Interviewer: The target is a GST N-terminal domain-containing protein from Candidatus Bathyarchaeota archaeon.

Target sequence: MNDYVFKRSVRSIIRLTVRVLHRRLLVQMDSTKMRPRVYTLPDCPHCEALKGWLKVRGVEFEERAFDTDVQLEFIMRNMFGNPPILEVGSRVIPSEELFVDEALDEEKLREVLESEEE

Starting nanobody, numbered sequentially along its chain: QVQLQESGGGLVQAGGSLRLSCAASGSISSFSMHGWYRQAPGKQRELLASIYSGGPTLYADSVKDRFTISRDNAKNTVYLQINSLKPEDTAVYYCNSAVYISSGRGEQYWGQGTQVTVSS

Modelled complex:
Amino acid sequence: MNDYVFKRSVRSIIRLTVRVLHRRLLVQMDSTKMRPRVYTLPDCPHCEALKGWLKVRGVEFEERAFDTDVQLEFIMRNMFGNPPILEVGSRVIPSEELFVDEALDEEKLREVLESEEE
Amino acid sequence: QVQLQESGGGLVQAGGSLRLSCAASGSISSFSMHGWYRQAPGKQRELLASIYSGGPTLYADSVKDRFTISRDNAKNTVYLQINSLKPEDTAVYYCNSAVYISSGRGEQYWGQGTQVTVSS
Repeated sequence: MNDYVFKRSVRSIIRLTVRVLHRRLLVQMDSTKMRPRVYTLPDCPHCEALKGWLKVRGVEFEERAFDTDVQLEFIMRNMFGNPPILEVGSRVIPSEELFVDEALDEEKLREVLESEEE
Repeated sequence: QVQLQESGGGLVQAGGSLRLSCAASGSISSFSMHGWYRQAPGKQRELLASIYSGGPTLYADSVKDRFTISRDNAKNTVYLQINSLKPEDTAVYYCNSAVYISSGRGEQYWGQGTQVTVSS
């Protein structure tokens, strides 16, 4: 009896593991356009707040340093918001829209990320 | 509608220093960023330094440790301190300021430029 329960539990774990790995491979193969990008500076409390919020929710993202080359890319796009900057697809959401009174606007973040995940 | 005016350029010997000023015709406290660029004849305009309203500063590797950007909101002025000048720093220096409006987008403004000439 316990032997059958153990074998079924191991089989379920294997199936879950394979399914999780399969999803990770598909997400990795799909497109970098679907993965959020977070542009950050060193010694940036708002950057750490945004990254922390994303990590707690299990959101995978690409972190890019906000150096002068990245800054020039945004300037060429006529975009002048403060880092941290969240980019999801074609949407660019700078610190001015991510924070309200020094706190993350979680409703804004949920809205942006849920449209990407659906 | 906002006008920027650079000053403080001139002729200086190699190893010297200058402080460039960028005076705005209006309040700069509402701008999201300010930057300094330079352009030598026949070359592309180069971003040197920037300062964001949140406080961060960025510098191009070519001028890191020699140039310092700062601002004085009470005087509506942005500064670029340029030290240890070399002949290759000879260029017209431009200030730029930008305001964030919405959806990541904004407007930017340019000064007329100030000549910096570094002699050997």

Designer: Every structure and outcome here is a computed prediction, untested by experiment.

Interviewer: How would you characterise the impact of Y59D, in the binder's CDR2, on the bound state?

Designer: It is predicted to be destabilised. Tyrosine and aspartate both only graze target T68, so local contacts don't explain why. Further away, binder S32 and M33 lose their hold on target F80, while binder Y100 gains one. The starting design remains the template.

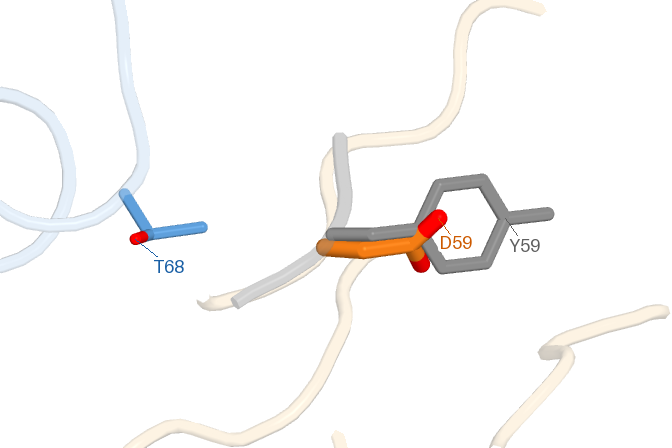
Y59D beside target T68, with the old side chain in gray, the new one in orange and target residues in blue. Dashes in these pictures mark polar contacts in a single prediction; the description keeps to bonds found in a majority of the models.

Interviewer: Label Y52W, also in CDR2, as a gain, a loss or neutral for binding.

Designer: A predicted loss. The tyrosine lies against target F66, Q71, N82 and P83 and hydrogen-bonds to Q71. Tryptophan reaches G81 but gives up P83 and that bond. The larger ring probably fits this site less well.

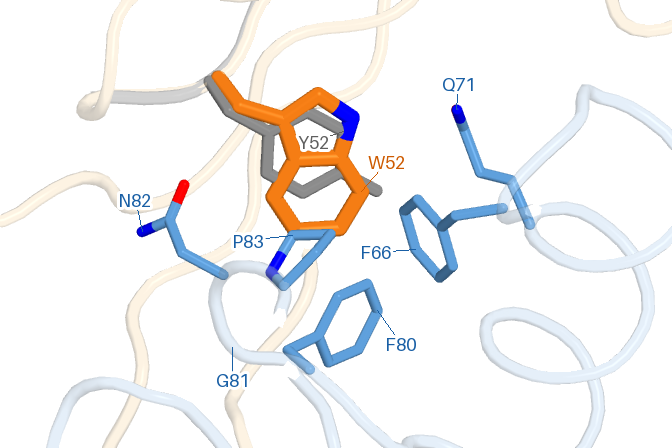
Y52W among target F66, Q71, G81, N82 and P83.

Interviewer: Is M33H, in CDR1, harmful or helpful?

Designer: Harmful, the prediction says. Methionine rests against target I75 and F80, whereas histidine only brushes Q71 and F80. A flexible, nonpolar chain seems to suit that greasy patch better than a polar ring.

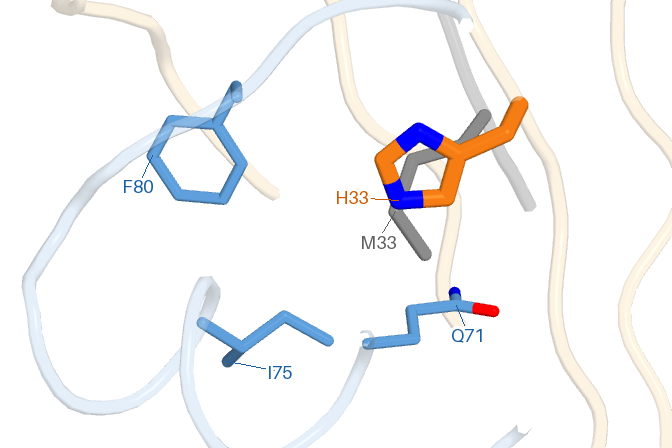
M33H with target Q71, I75 and F80.

Interviewer: True or false: combining Y52E, L58Y and G104F changes binding very little.

Designer: False; predicted binding deteriorates sharply. The candidate cannot be placed reliably on the target, so its contacts are unknown. The edits replace the ring at 52, CDR2's leucine against target L41, F66 and D67, and a CDR3 glycine bonded to target F80's backbone. None can be blamed individually.

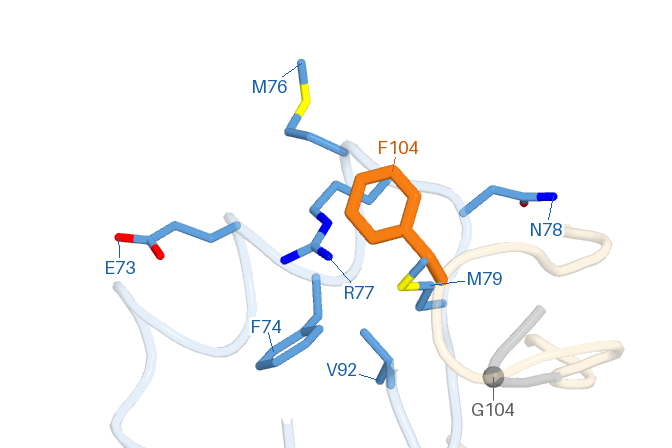
G104F, with the candidate laid onto the template's pose, near target F74, R77, N78 and M79.

Interviewer: What does V99A, in CDR3, do to the bound state?

Designer: It is essentially unaltered in the model. Both side chains merely skim target F80, so trimming the valine appears to cost little. The template keeps V99.

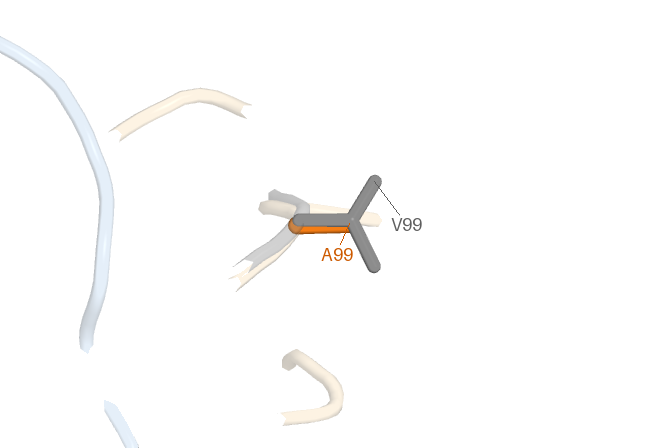
V99A, with no target residue close enough to be drawn.

Interviewer: G106L, further along CDR3: gain, loss or neutral?

Designer: A computed loss. Leucine meets target F80 and keeps a hydrogen bond to N78, but the glycine's backbone-to-backbone bond with N78 goes. Binder A98 also leaves F80, and binder S32 and G54 lose hydrogen bonds. Despite new contacts elsewhere, the bulk may unsettle the loops.

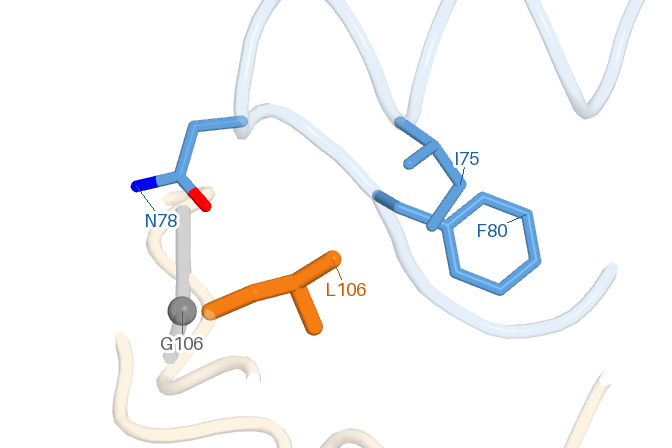
G106L with target I75, N78 and F80.

Interviewer: Do Y52L, A98W and G106I together help or harm?

Designer: They are predicted to harm it badly, and the nanobody docks differently. Binder L52 only skirts target T68 and L72. In CDR3, W98 leaves target F80 for F66, Q71 and I75, while I106 covers much of the surface Y52 occupied. The rearrangement can't be traced to one edit.

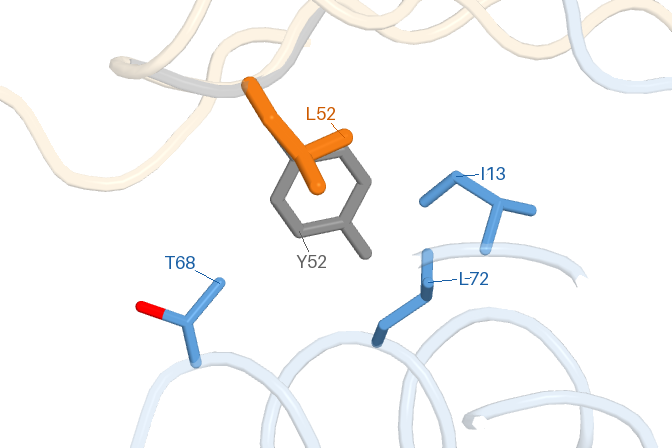
Y52L, with the old binder laid onto the new pose, near target I13, T68 and L72.

Interviewer: True or false: G104F alone makes little difference relative to the template.

Designer: False; modelled binding deteriorates. Phenylalanine keeps the backbone bond to target F80 and adds broad contact, including F74, M79, I85 and V92. However, binder M33 leaves F80, and binder G54 and G106 lose backbone hydrogen bonds. The contacts don't settle the cause, but touching more of the target is no guarantee of improvement.

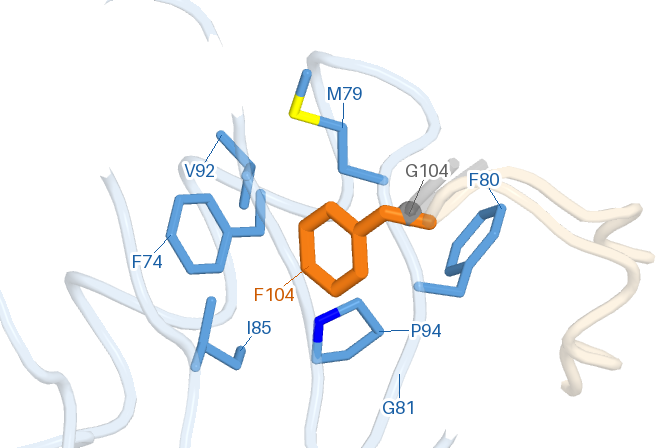
G104F among target F74, M79, F80, I85, V92 and P94.

Interviewer: How does Y52F affect the bound state?

Designer: It is predicted to be stabilised, and this becomes the template. Phenylalanine retains the contacts with target F66, Q71, N82 and P83, without the hydrogen bond to Q71. I infer that the ring matters most, and that the hydroxyl may not repay the cost of shedding water. The gain comes even though binder M33 leaves target I75 and binder G54 and G106 lose backbone bonds.

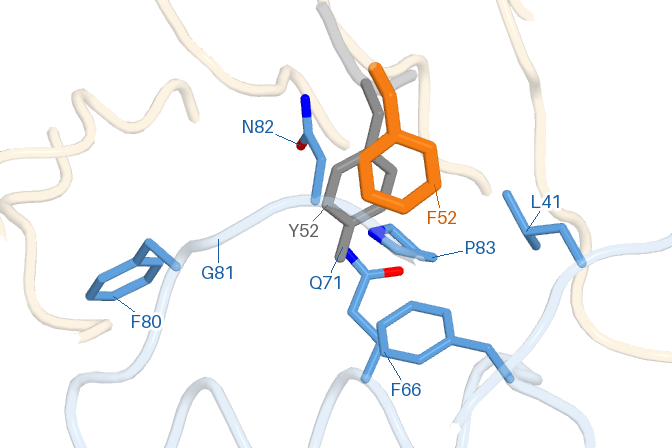
Y52F with target L41, F66, Q71, N82 and P83.

Interviewer: Which label fits L58A: gain, loss or neutral?

Designer: A predicted gain, so A58 joins F52 in the template. Leucine was pressing against target F66, D67 and T68; alanine touches L41 instead. Binder S53 and G54 gain backbone hydrogen bonds to target N82, and binder P56 reaches target C44. The smaller side chain plausibly lets CDR2 settle closer.

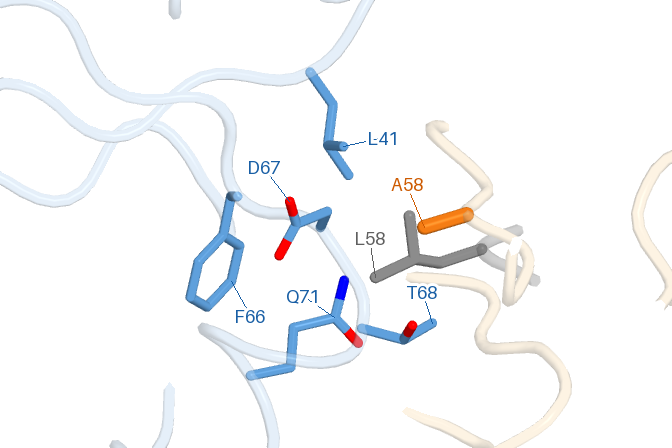
L58A with target L41, F66, D67 and T68.

Interviewer: Is the combination F52Y, T57I and G106A harmful or helpful?

Designer: Very harmful, by the prediction. The restored tyrosine contacts target F80 but loses L41 and P83. Binder position 57, in CDR2, goes from grazing L41 to no lasting contact, while A106 engages target N78 and F80. Binder S53's backbone bond and P56's contact with target C44 vanish. The reversal at 52 may contribute, but it isn't isolated here.

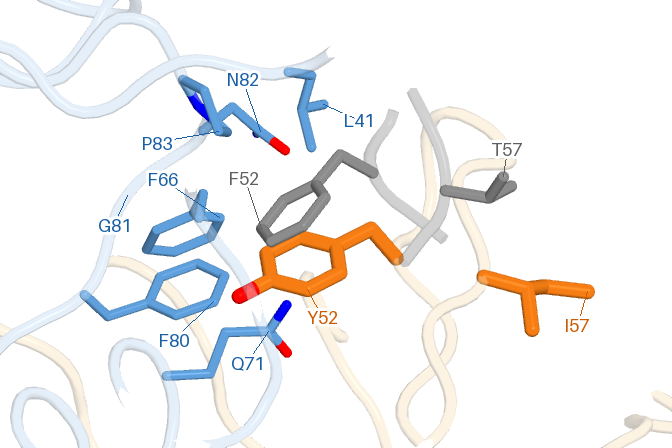
F52Y and T57I with target L41, F66, Q71, F80, N82 and P83.

Interviewer: True or false: S32Y, F52E and A58I together leave binding much as it is.

Designer: False; computed binding falls a long way. In CDR1, Y32 lies against target F80 and G81 and hydrogen-bonds to E96 and the N82 backbone, while I58 trades target L41 for F66. E52 bonds to target Q71 but loses all the ring's packing, and binder S53 lets go of N82. A charge in that largely nonpolar site is a plausible culprit, though the edits can't be separated.

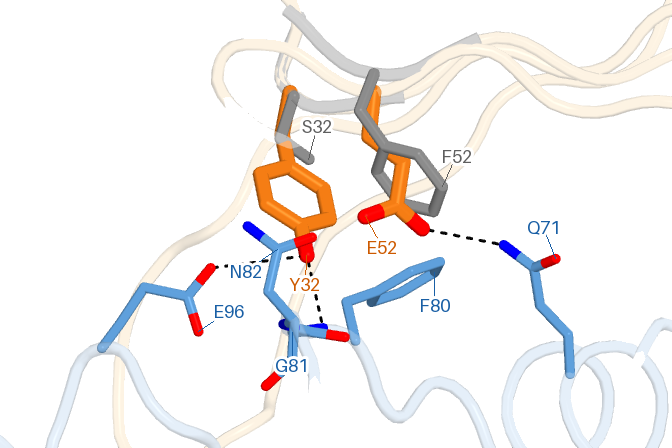
F52E and S32Y, with the old binder laid onto the new pose, near target Q71, F80, N82 and E96.

Interviewer: How would you describe the bound state after S50L, in CDR2?

Designer: Greatly destabilised in the prediction, with no trustworthy docking arrangement. Serine hydrogen-bonds to target Q71. Leucine's side chain cannot, and may be too large for the space.

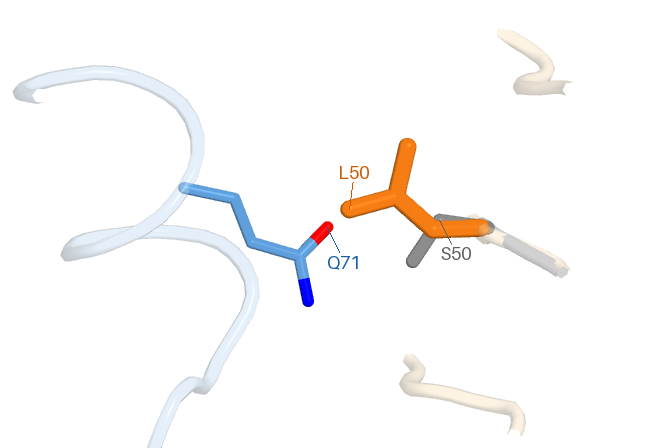
S50L, with the candidate laid onto the template's pose, beside target Q71.

Interviewer: S50T, Y59V and G104E together: gain, loss or neutral?

Designer: A modelled gain, and all three enter the template. Threonine keeps the hydrogen bond to target Q71 and also nestles against it. V59, like the tyrosine, hardly meets target T68. E104 gives up the backbone bond to target F80 and sits loosely near R77 and N78. Binder S32 and M33 regain F80 and binder F52 adds target G81, though binder S103 loses its bond to target E97. The credit belongs to the set.

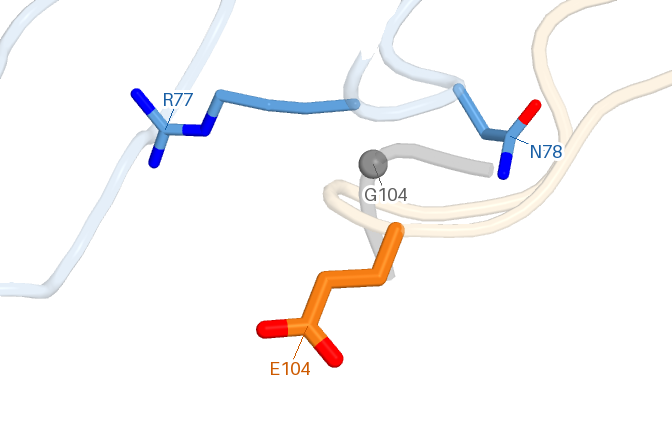
G104E, with the old binder laid onto the new pose, near target R77 and N78.

Interviewer: Does F52S help or harm?

Designer: It is expected to harm. Phenylalanine spans target L41, F66, Q71, G81, N82 and P83, and serine retains only P83. Binder G54 also loses its bond to target N82. The small side chain presumably leaves the site underfilled.

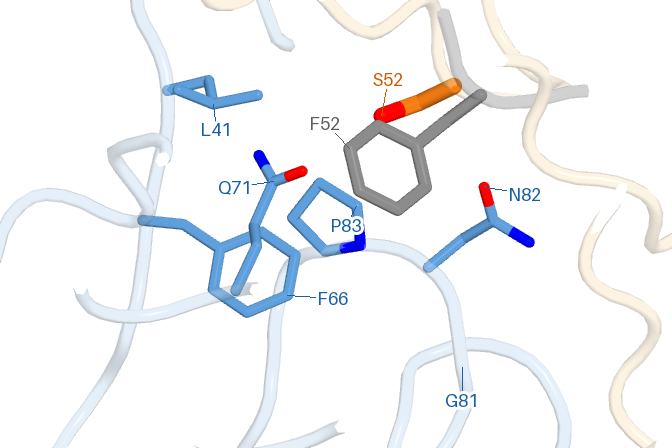
F52S with target L41, F66, Q71, G81, N82 and P83.

Interviewer: True or false: S103R, in CDR3, changes binding very little.

Designer: True, as predicted. Serine rests against target V92. Arginine instead forms a salt bridge with target E97 but also approaches the positively charged K108. Attraction and repulsion may cancel, and the template keeps serine.

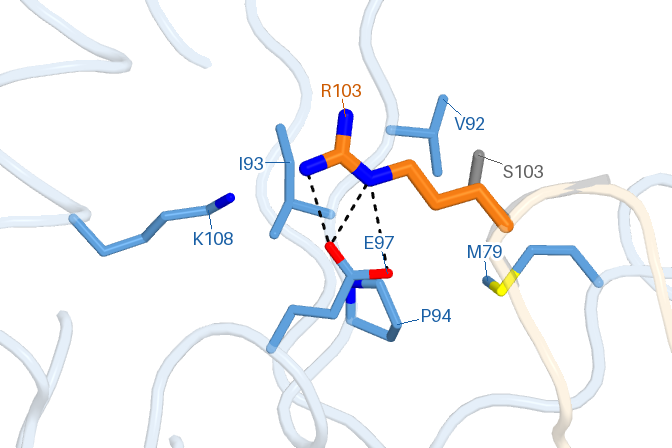
S103R with target V92, E97 and K108.

Interviewer: What is the impact of Y100H, in CDR3, on the bound state?

Designer: It is computed to be about unaltered. Histidine drops target M79 and F80 but keeps G81, P94, E96 and the hydrogen bond to E97. Binder S103 swaps its packing against target V92 for a bond to that residue's backbone. The smaller ring seems sufficient, but isn't carried forward.

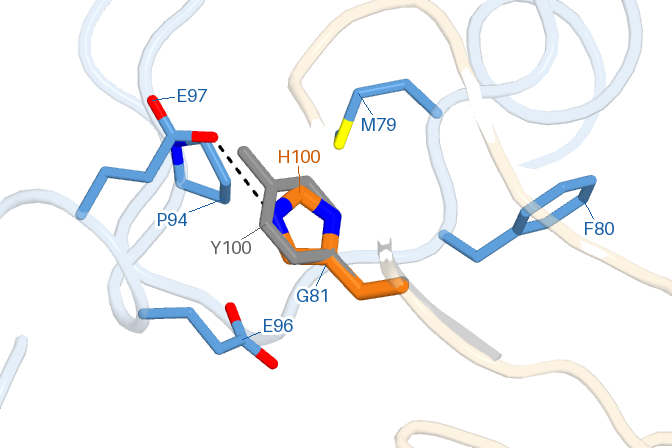
Y100H with target M79, F80, G81, P94, E96 and E97.

Interviewer: How would you label S32T?

Designer: Neutral in the model, so serine stays. Threonine makes the same hydrogen bonds, to target F80's backbone and, through its own backbone, to N82. The extra methyl appears tolerated, although binder S53 loses its backbone bond to N82.

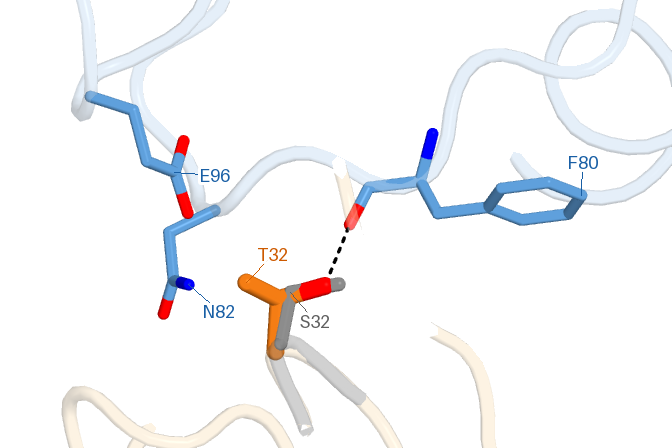
S32T with target F80, N82 and E96.

Interviewer: Is Y100L harmful or helpful?

Designer: Neither, according to the prediction. Leucine still covers target F80, G81, P94 and E96, but loses M79 and the grip on E97. Binder S103's backbone now bonds to E97, and binder E104 forms a salt bridge with target R77, which may compensate. The template keeps tyrosine.

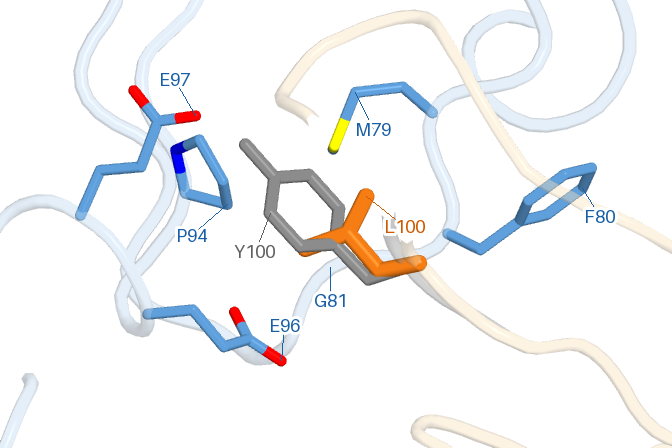
Y100L with target M79, F80, G81, P94, E96 and E97.

Interviewer: Which design comes out best overall?

Designer: The template carrying S50T, Y52F, L58A, Y59V and G104E. It is predicted to bind far better than the start, with a confidently modelled interface.

Final sequence: QVQLQESGGGLVQAGGSLRLSCAASGSISSFSMHGWYRQAPGKQRELLATIFSGGPTAVADSVKDRFTISRDNAKNTVYLQINSLKPEDTAVYYCNSAVYISSERGEQYWGQGTQVTVSS

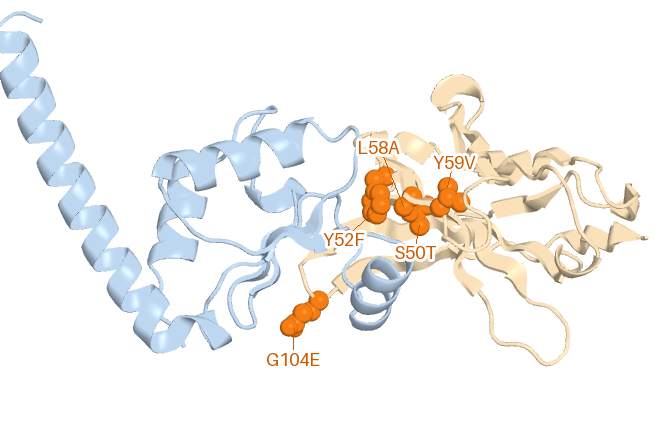
The whole final complex, with the target in pale blue, the binder in pale orange and side chains that differ from the start as orange spheres.

Interviewer: So what does this target want from a binder?

Designer: The predictions favor phenylalanine at binder position 52, filling the site around target L41, F66, Q71 and P83. Around it, they favor a small hydroxyl side chain at 50 for target Q71, and alanine at 58, with binder S53 and G54 bonded to target N82.

Target F80 is the other focus. It is met by serine or threonine at binder 32, by methionine at 33, which also covers target I75, and by binder A98 and Q108. Binder 100 covers target G81, P94 and E96 about equally well as tyrosine, histidine or leucine, and 99 and 103 show some latitude too.

The predictions argue against tryptophan or serine at 52, histidine at 33, aspartate at 59, and bulky nonpolar replacements at 50, 104 or 106. They favor side chains sized to their site over those that simply add contacts.